Side-chain swaps in a nanobody designed against a PadR-family regulator

The target was a PadR-family transcriptional regulator from Acidobacteriota: MEPLSEAVLFILLSLAEQPRHGYSILKDVEEMSAGRVLLSTGTLYGALRRLLEDRWIERVKQQDTTRGKVAYRLTGSGLTRVQHEMERMKHITRLARVRVAAKEA

The starting nanobody, numbered sequentially along the chain, was: DVQLVESGGGLVQPGGSLRLSCAYSGSVSNIIFMDWYRQAPGKERELVAGIFRLSSNYADSTNYADSVKGRFTISRDSAKNTVYLQMNSLKPEDTAVYYCNAIVPLRGIDYEYWGQGTQVTVSS

Predicted complex (target, then binder):
Amino acid sequence: MEPLSEAVLFILLSLAEQPRHGYSILKDVEEMSAGRVLLSTGTLYGALRRLLEDRWIERVKQQDTTRGKVAYRLTGSGLTRVQHEMERMKHITRLARVRVAAKEA
Amino acid sequence: DVQLVESGGGLVQPGGSLRLSCAYSGSVSNIIFMDWYRQAPGKERELVAGIFRLSSNYADSTNYADSVKGRFTISRDSAKNTVYLQMNSLKPEDTAVYYCNAIVPLRGIDYEYWGQGTQVTVSS
Repeated sequence: MEPLSEAVLFILLSLAEQPRHGYSILKDVEEMSAGRVLLSTGTLYGALRRLLEDRWIERVKQQDTTRGKVAYRLTGSGLTRVQHEMERMKHITRLARVRVAAKEA
Repeated sequence: DVQLVESGGGLVQPGGSLRLSCAYSGSVSNIIFMDWYRQAPGKERELVAGIFRLSSNYADSTNYADSVKGRFTISRDSAKNTVYLQMNSLKPEDTAVYYCNAIVPLRGIDYEYWGQGTQVTVSS
């Protein structure tokens, strides 16, 4: 399975916390990354389009009026994909600790 | 506010072609996505094709459902405020009501608009 890009990972993490509008995702990703990931509107919505197509996220309506506000939320399969990425990162971290410790010794 | 009006639906024989139009009006400068969806009787509404612009200096980006790739083409004429869906090599499975959809961000909130739909019927 291909690793997630840093931007995609932060988008999915933002939606793991709560459903969000596109602009809210953009601001949250900037905050979580300490300013290192700054998404343009086009890049954000392009990523959201792909995530919707993969069914890792879904649109949800915010109001009973049914025509108006929409947000995005993480699906069950999206959560599973994030969890697989977390396991990959845990493995890499374990290897890095061993190799870095060996160099310092 | 944004209004979407579909047109161009109708009855066509298998293998035929139709061109759907979605005229958009209102506060149109903020539209990010324009999509075509379809809903066949007894089925869920599904994305058919989408178009969006990554930046004002680039051509529109497009995407398609696997079931229509190579047969359908989405395009936009910004001078006419219209998005088109050219449907070629039509199959009975393409029979559905086709809906135009737009996503418009405004003051940090994403707003979704739907047209009323246009019927496409492919029958032998």

All structures and outcomes described here were computed, and no affinity was measured.

1. The first round combined I32G and F33I in the binder's CDR1, where both residues rested on target Y45 and F33 also met R49. The result was a predicted loss against the starting design, which remained the parent. The variant could not be placed reliably, perhaps because both swaps reduced the hydrophobic surface facing Y45.

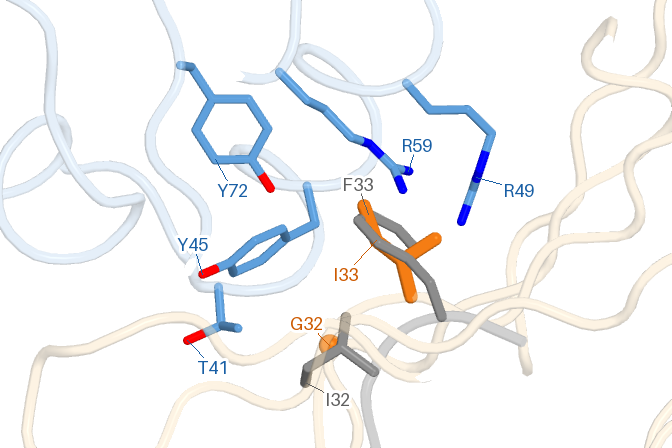
I32G and F33I near target Y45 and R49, with old side chains in gray, new ones in orange and target residues in blue. Throughout, dashed lines are the polar contacts of just the one model drawn; the description keeps to bonds found in a majority of the models.

2. F52Y in CDR2 was paired with I109V in CDR3. F52 had lain against target G46, and I109 against H21 and K69. Binding was predicted to weaken, and neither swap was kept. With no dependable pose, the added hydroxyl and the shortened side chain remained equally plausible causes.

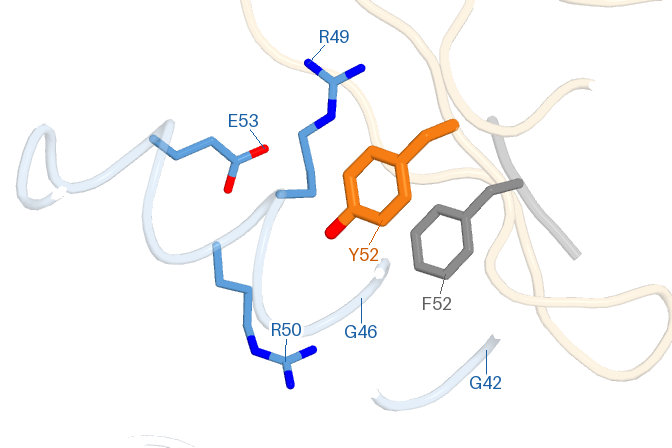
F52Y near target G46 and R49.

3. I109G alone removed the side chain that had contacted target H21 and K69. It brought a large predicted gain, and the variant became the parent. G109 only grazed those residues, but the backbone of neighbouring G108 now hydrogen-bonded to K69. Binder N63 and the G50 backbone formed hydrogen bonds to R49, while N63 lost its packing there and D35 and Y37 lost their polar links to R59. Glycine may have let CDR3 settle into a better fit.

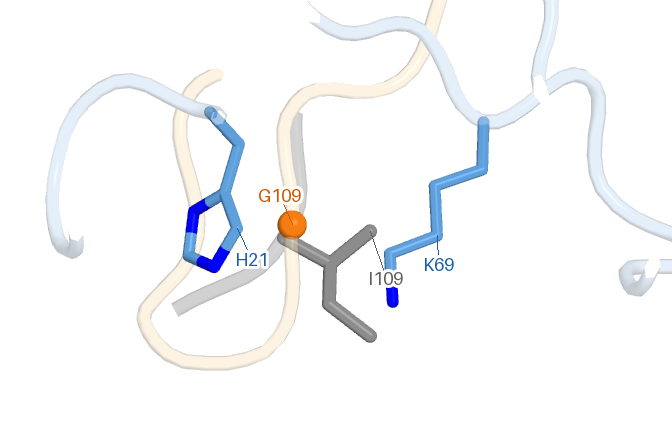
I109G beside target H21 and K69.

4. G50R altered a CDR2 residue whose backbone bonded to target R49, and L106W a CDR3 residue that brushed H21 and Y23. The pair was predicted to bind more weakly and was dropped. The new arginine lay near target R59, suggesting charge repulsion, and binder N63 lost its hydrogen bond to R49. W106 made no more contact than leucine had.

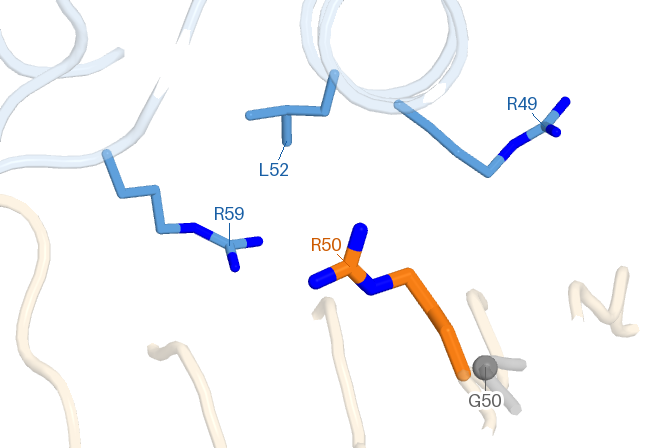
G50R near target R49, L52 and R59.

5. G50S and G109P replaced the glycine bonded to target R49 and the one skirting H21 and K69. A large predicted loss followed, leaving the parent unchanged. No reliable pose emerged. Both swaps restrict the backbone, proline especially, which may have disfavoured the bound shape.

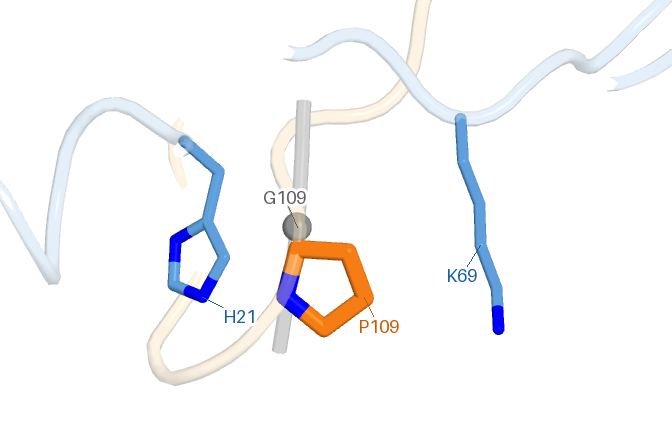
G109P beside target H21 and K69.

6. F33W enlarged the ring lying on target Y45 and R49, while E112G stripped the side chain from a CDR3 residue that touched V70 and shared a backbone hydrogen bond with G68. The variant was predicted to bind much more weakly and was discarded. W33 met R49, L52 and R59 but left Y45, and G112 kept only marginal contact. Binder D35 regained its salt bridge to R59, but L54, I103 and D110 lost packing against G42, R59 and H21, respectively. Either swap could have unsettled the interface.

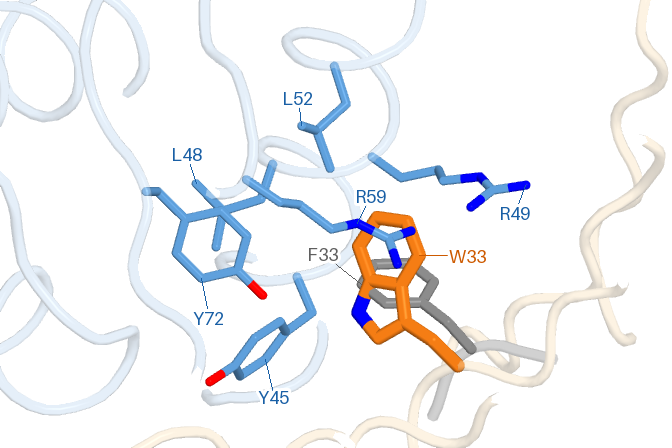
F33W among target Y45, R49, L52 and R59.

7. G109T put a small branched side chain where glycine had lightly touched target H21 and K69. The predicted loss was large, so glycine stayed. Although the pose was uncertain, this single swap supported the inference that the loop needed glycine's compactness or flexibility.

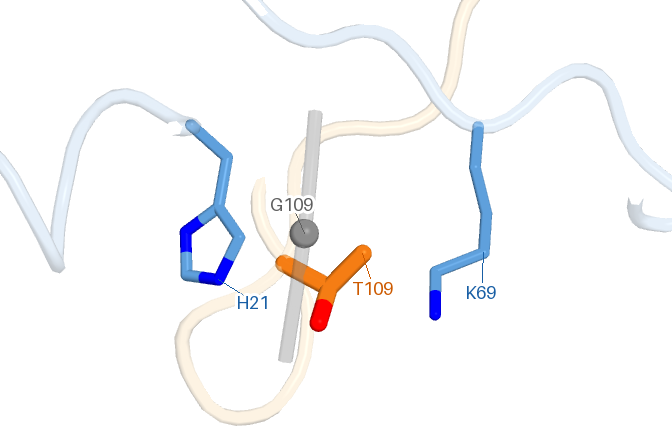
G109T beside target H21 and K69.

8. F33D exchanged the ring on target Y45 and R49 for a carboxylate. It was predicted to bind far more weakly and was not retained. D33 formed salt bridges with R49 and R59, but these apparently could not repay the loss of aromatic packing and the cost of taking a charge out of water.

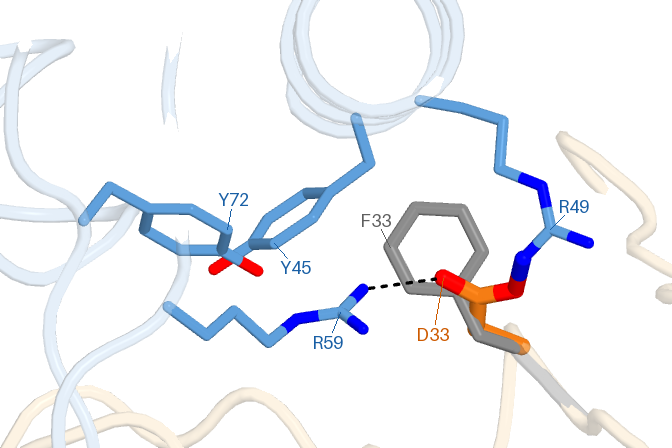
F33D near target Y45, R49 and R59.

9. R107F and E112H both fell in CDR3, where R107 had leaned on target Y23 and E112 had engaged G68 and V70. Together they gave a large predicted loss and were set aside. The binder's position was too uncertain for contacts to explain why.

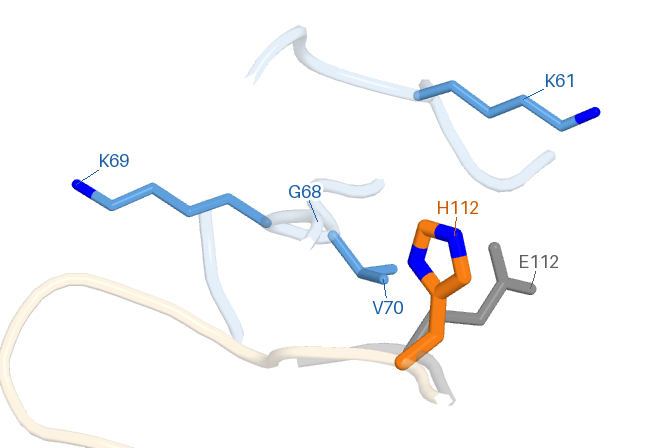
E112H near target G68, K69 and V70.

10. L106W returned, this time with Y113E in CDR3. L106 had skimmed target H21 and Y23, and Y113 had no lasting contact. The parent stood, as this variant was predicted to bind more weakly. W106 remained peripheral and E113 only just reached R67, so the contacts offered little explanation. Tryptophan had now accompanied two predicted losses, though never alone.

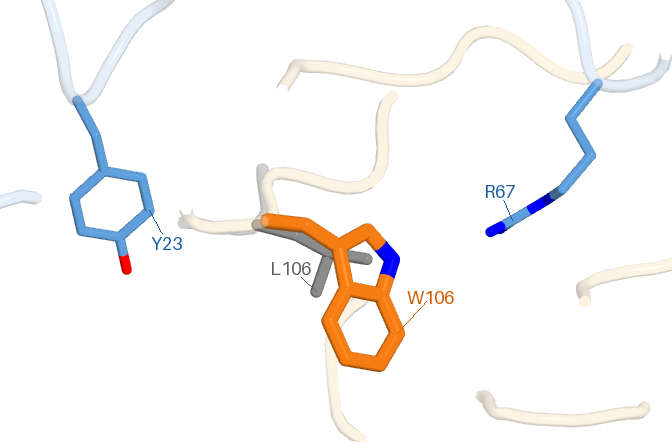
L106W near target Y23 and R67.

11. I32V shortened a residue resting on target Y45, and F52I replaced a ring that in this parent spanned Y45, G46 and R49. The pair yielded a predicted gain and became the new parent. V32 still met Y45, while I52 kept Y45 and R49 but left G46. Binder N63 recovered its packing on R49, and G50 lost its backbone bond there. Smaller hydrophobic groups may have fitted this helix better, although their contributions could not be separated.

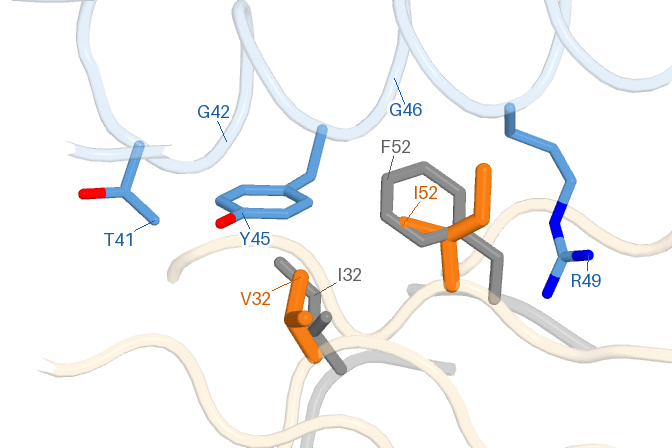
I32V and F52I near target Y45, G46 and R49.

12. S56T changed a CDR2 residue with no consistent target contact, and R107H one that now only grazed H21 and Y23. Predicted binding was essentially unchanged, and the parent was kept. T56 stayed clear of the target. H107 settled against Y23 and made a backbone hydrogen bond to H21, without evident benefit.

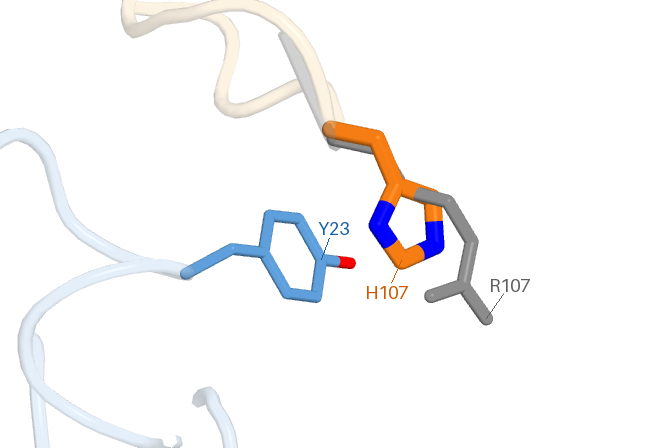
R107H beside target Y23.

13. S55D and Y58P altered CDR2 residues that had no persistent contact with the target. The prediction hardly moved, and neither was adopted. D55 brushed target T41 and G42 while P58 remained apart, suggesting that this stretch contributed little directly.

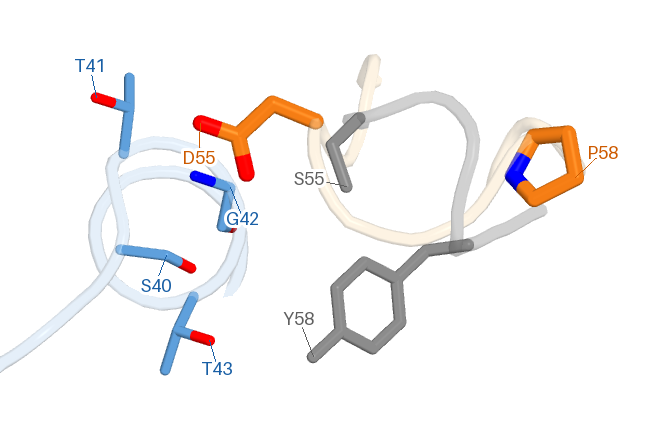
S55D and Y58P with target T41 and G42.

14. R107Q and E112R replaced the arginine at the edge of target H21 and Y23 and the glutamate whose backbone paired with G68. This was a predicted loss, and the parent stayed. Q107 remained marginal. R112 preserved the backbone bond but brought positive charge near target R59, a plausible source of repulsion, as in round 4.

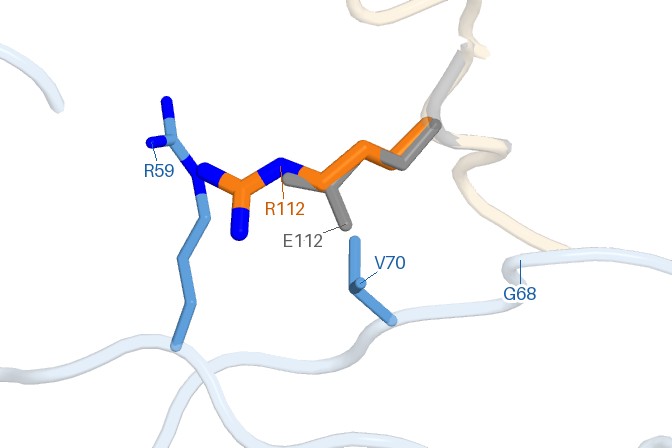
E112R near target R59, G68 and V70.

15. R107H was next made alone, at the position lightly touching target H21 and Y23. Predicted binding stayed level, and arginine was retained. Histidine again lay on Y23 with a backbone hydrogen bond to H21, contacts that seemingly only offset whatever arginine had supplied.

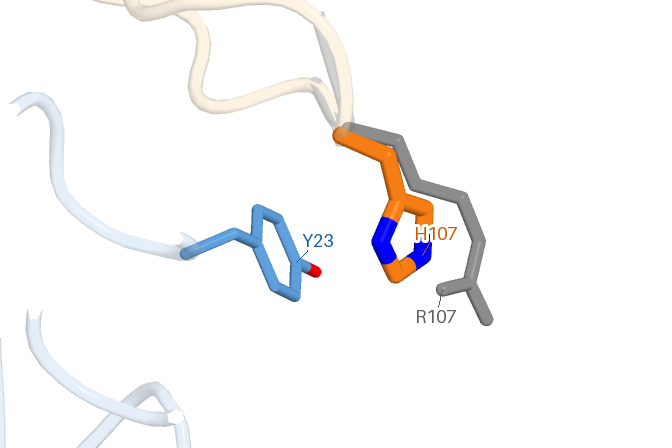
R107H next to target Y23.

16. R53M in CDR2 accompanied P105F in CDR3. Binder R53 had no stable contact, whereas P105 sat against target Y45. The variant was predicted to bind more tightly and became the parent. M53 stayed off the target, but F105 reached across G22, Y23, L26, T41 and Y45. Binder R107 gained packing on Y23, and D110 shifted its packing from Y45 to Y72. The ring's coverage of this largely nonpolar patch was the likelier cause, though removing the charge of R53 may also have helped.

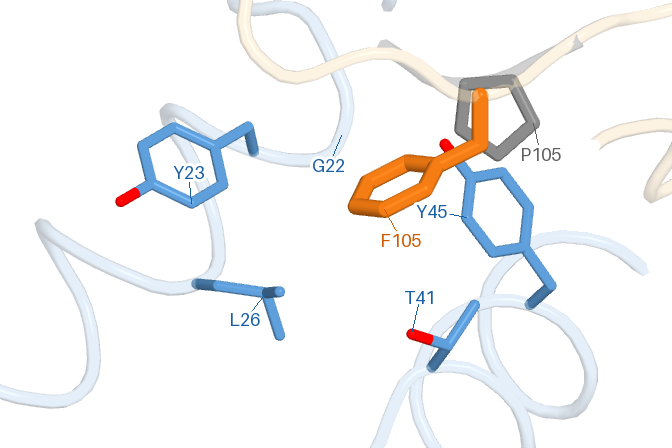
P105F among target G22, Y23, L26, T41 and Y45.

17. F33Q and I52D introduced polar groups where F33 had met target Y45 and R49, and I52 had met R49. The pair was dropped after a large predicted loss. No trustworthy pose was obtained, but the outcome echoed round 8, suggesting that the surface around R49 favoured hydrophobic cover despite its charge.

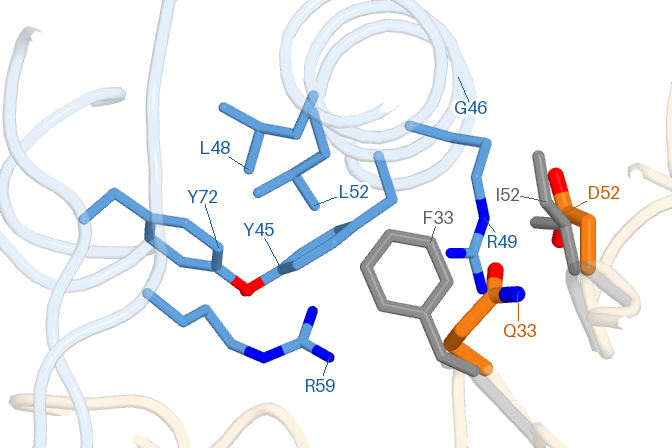
F33Q and I52D near target Y45 and R49, with the variant laid onto the parent's pose.

18. F33I and G109L replaced the ring on target Y45 and R49 and the glycine beside H21 and K69. Binding was predicted to be much weaker, and the parent was kept. I33 held Y45 but lost R49. L109 pressed against H21 and K69, while binder G108 lost its bond to K69, F105 its packing on L26 and R107 its packing on Y23. Leucine may have displaced the loop, although F33I could share the blame.

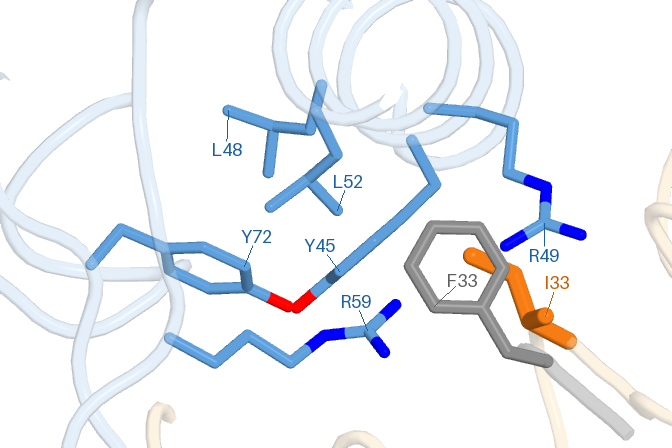
F33I near target Y45 and R49.

The best design was the parent from round 16, carrying I32V, F52I, R53M, P105F and I109G. It had a confidently modelled interface and was predicted to bind far more tightly than the start.

Its sequence was: DVQLVESGGGLVQPGGSLRLSCAYSGSVSNIVFMDWYRQAPGKERELVAGIIMLSSNYADSTNYADSVKGRFTISRDSAKNTVYLQMNSLKPEDTAVYYCNAIVFLRGGDYEYWGQGTQVTVSS

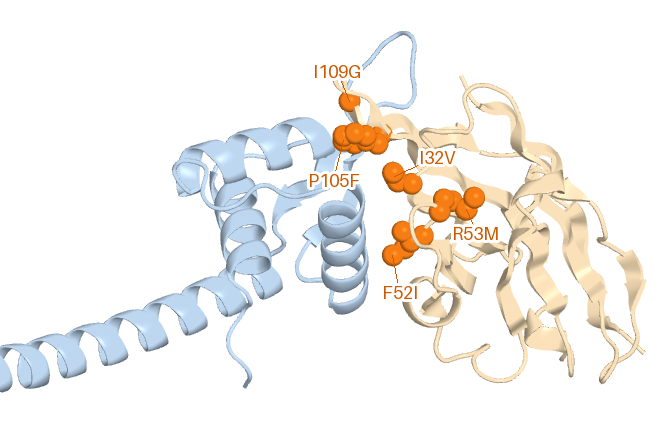
The final complex, with the target pale blue, the binder pale orange and side chains that differ from the start as orange spheres.

The predictions favoured hydrophobic cover over the target helix bearing Y45 and R49. Phenylalanine at binder position 33 spanned both residues, flanked by the smaller V32 and I52, and a ring at 105 extended the cover to Y23 and L26. In CDR3, glycine was preferred at 109, alongside backbone bonds from G108 to target K69, D110 to V70 and E112 to G68. Binder D110 also hydrogen-bonded to G22, Y45 and Y72, D35 formed a salt bridge with R49, and N63 bonded to E53, although these binder residues were never varied.

The predictions argued against replacing F33, even with an acid able to pair with the target's arginines, and against adding a side chain at 109. Arginine at binder position 50 or 112, near target R59, also appeared unfavourable, though each was tested with a second swap. The swaps tried at 55, 56 and 58, and histidine at 107, made little predicted difference.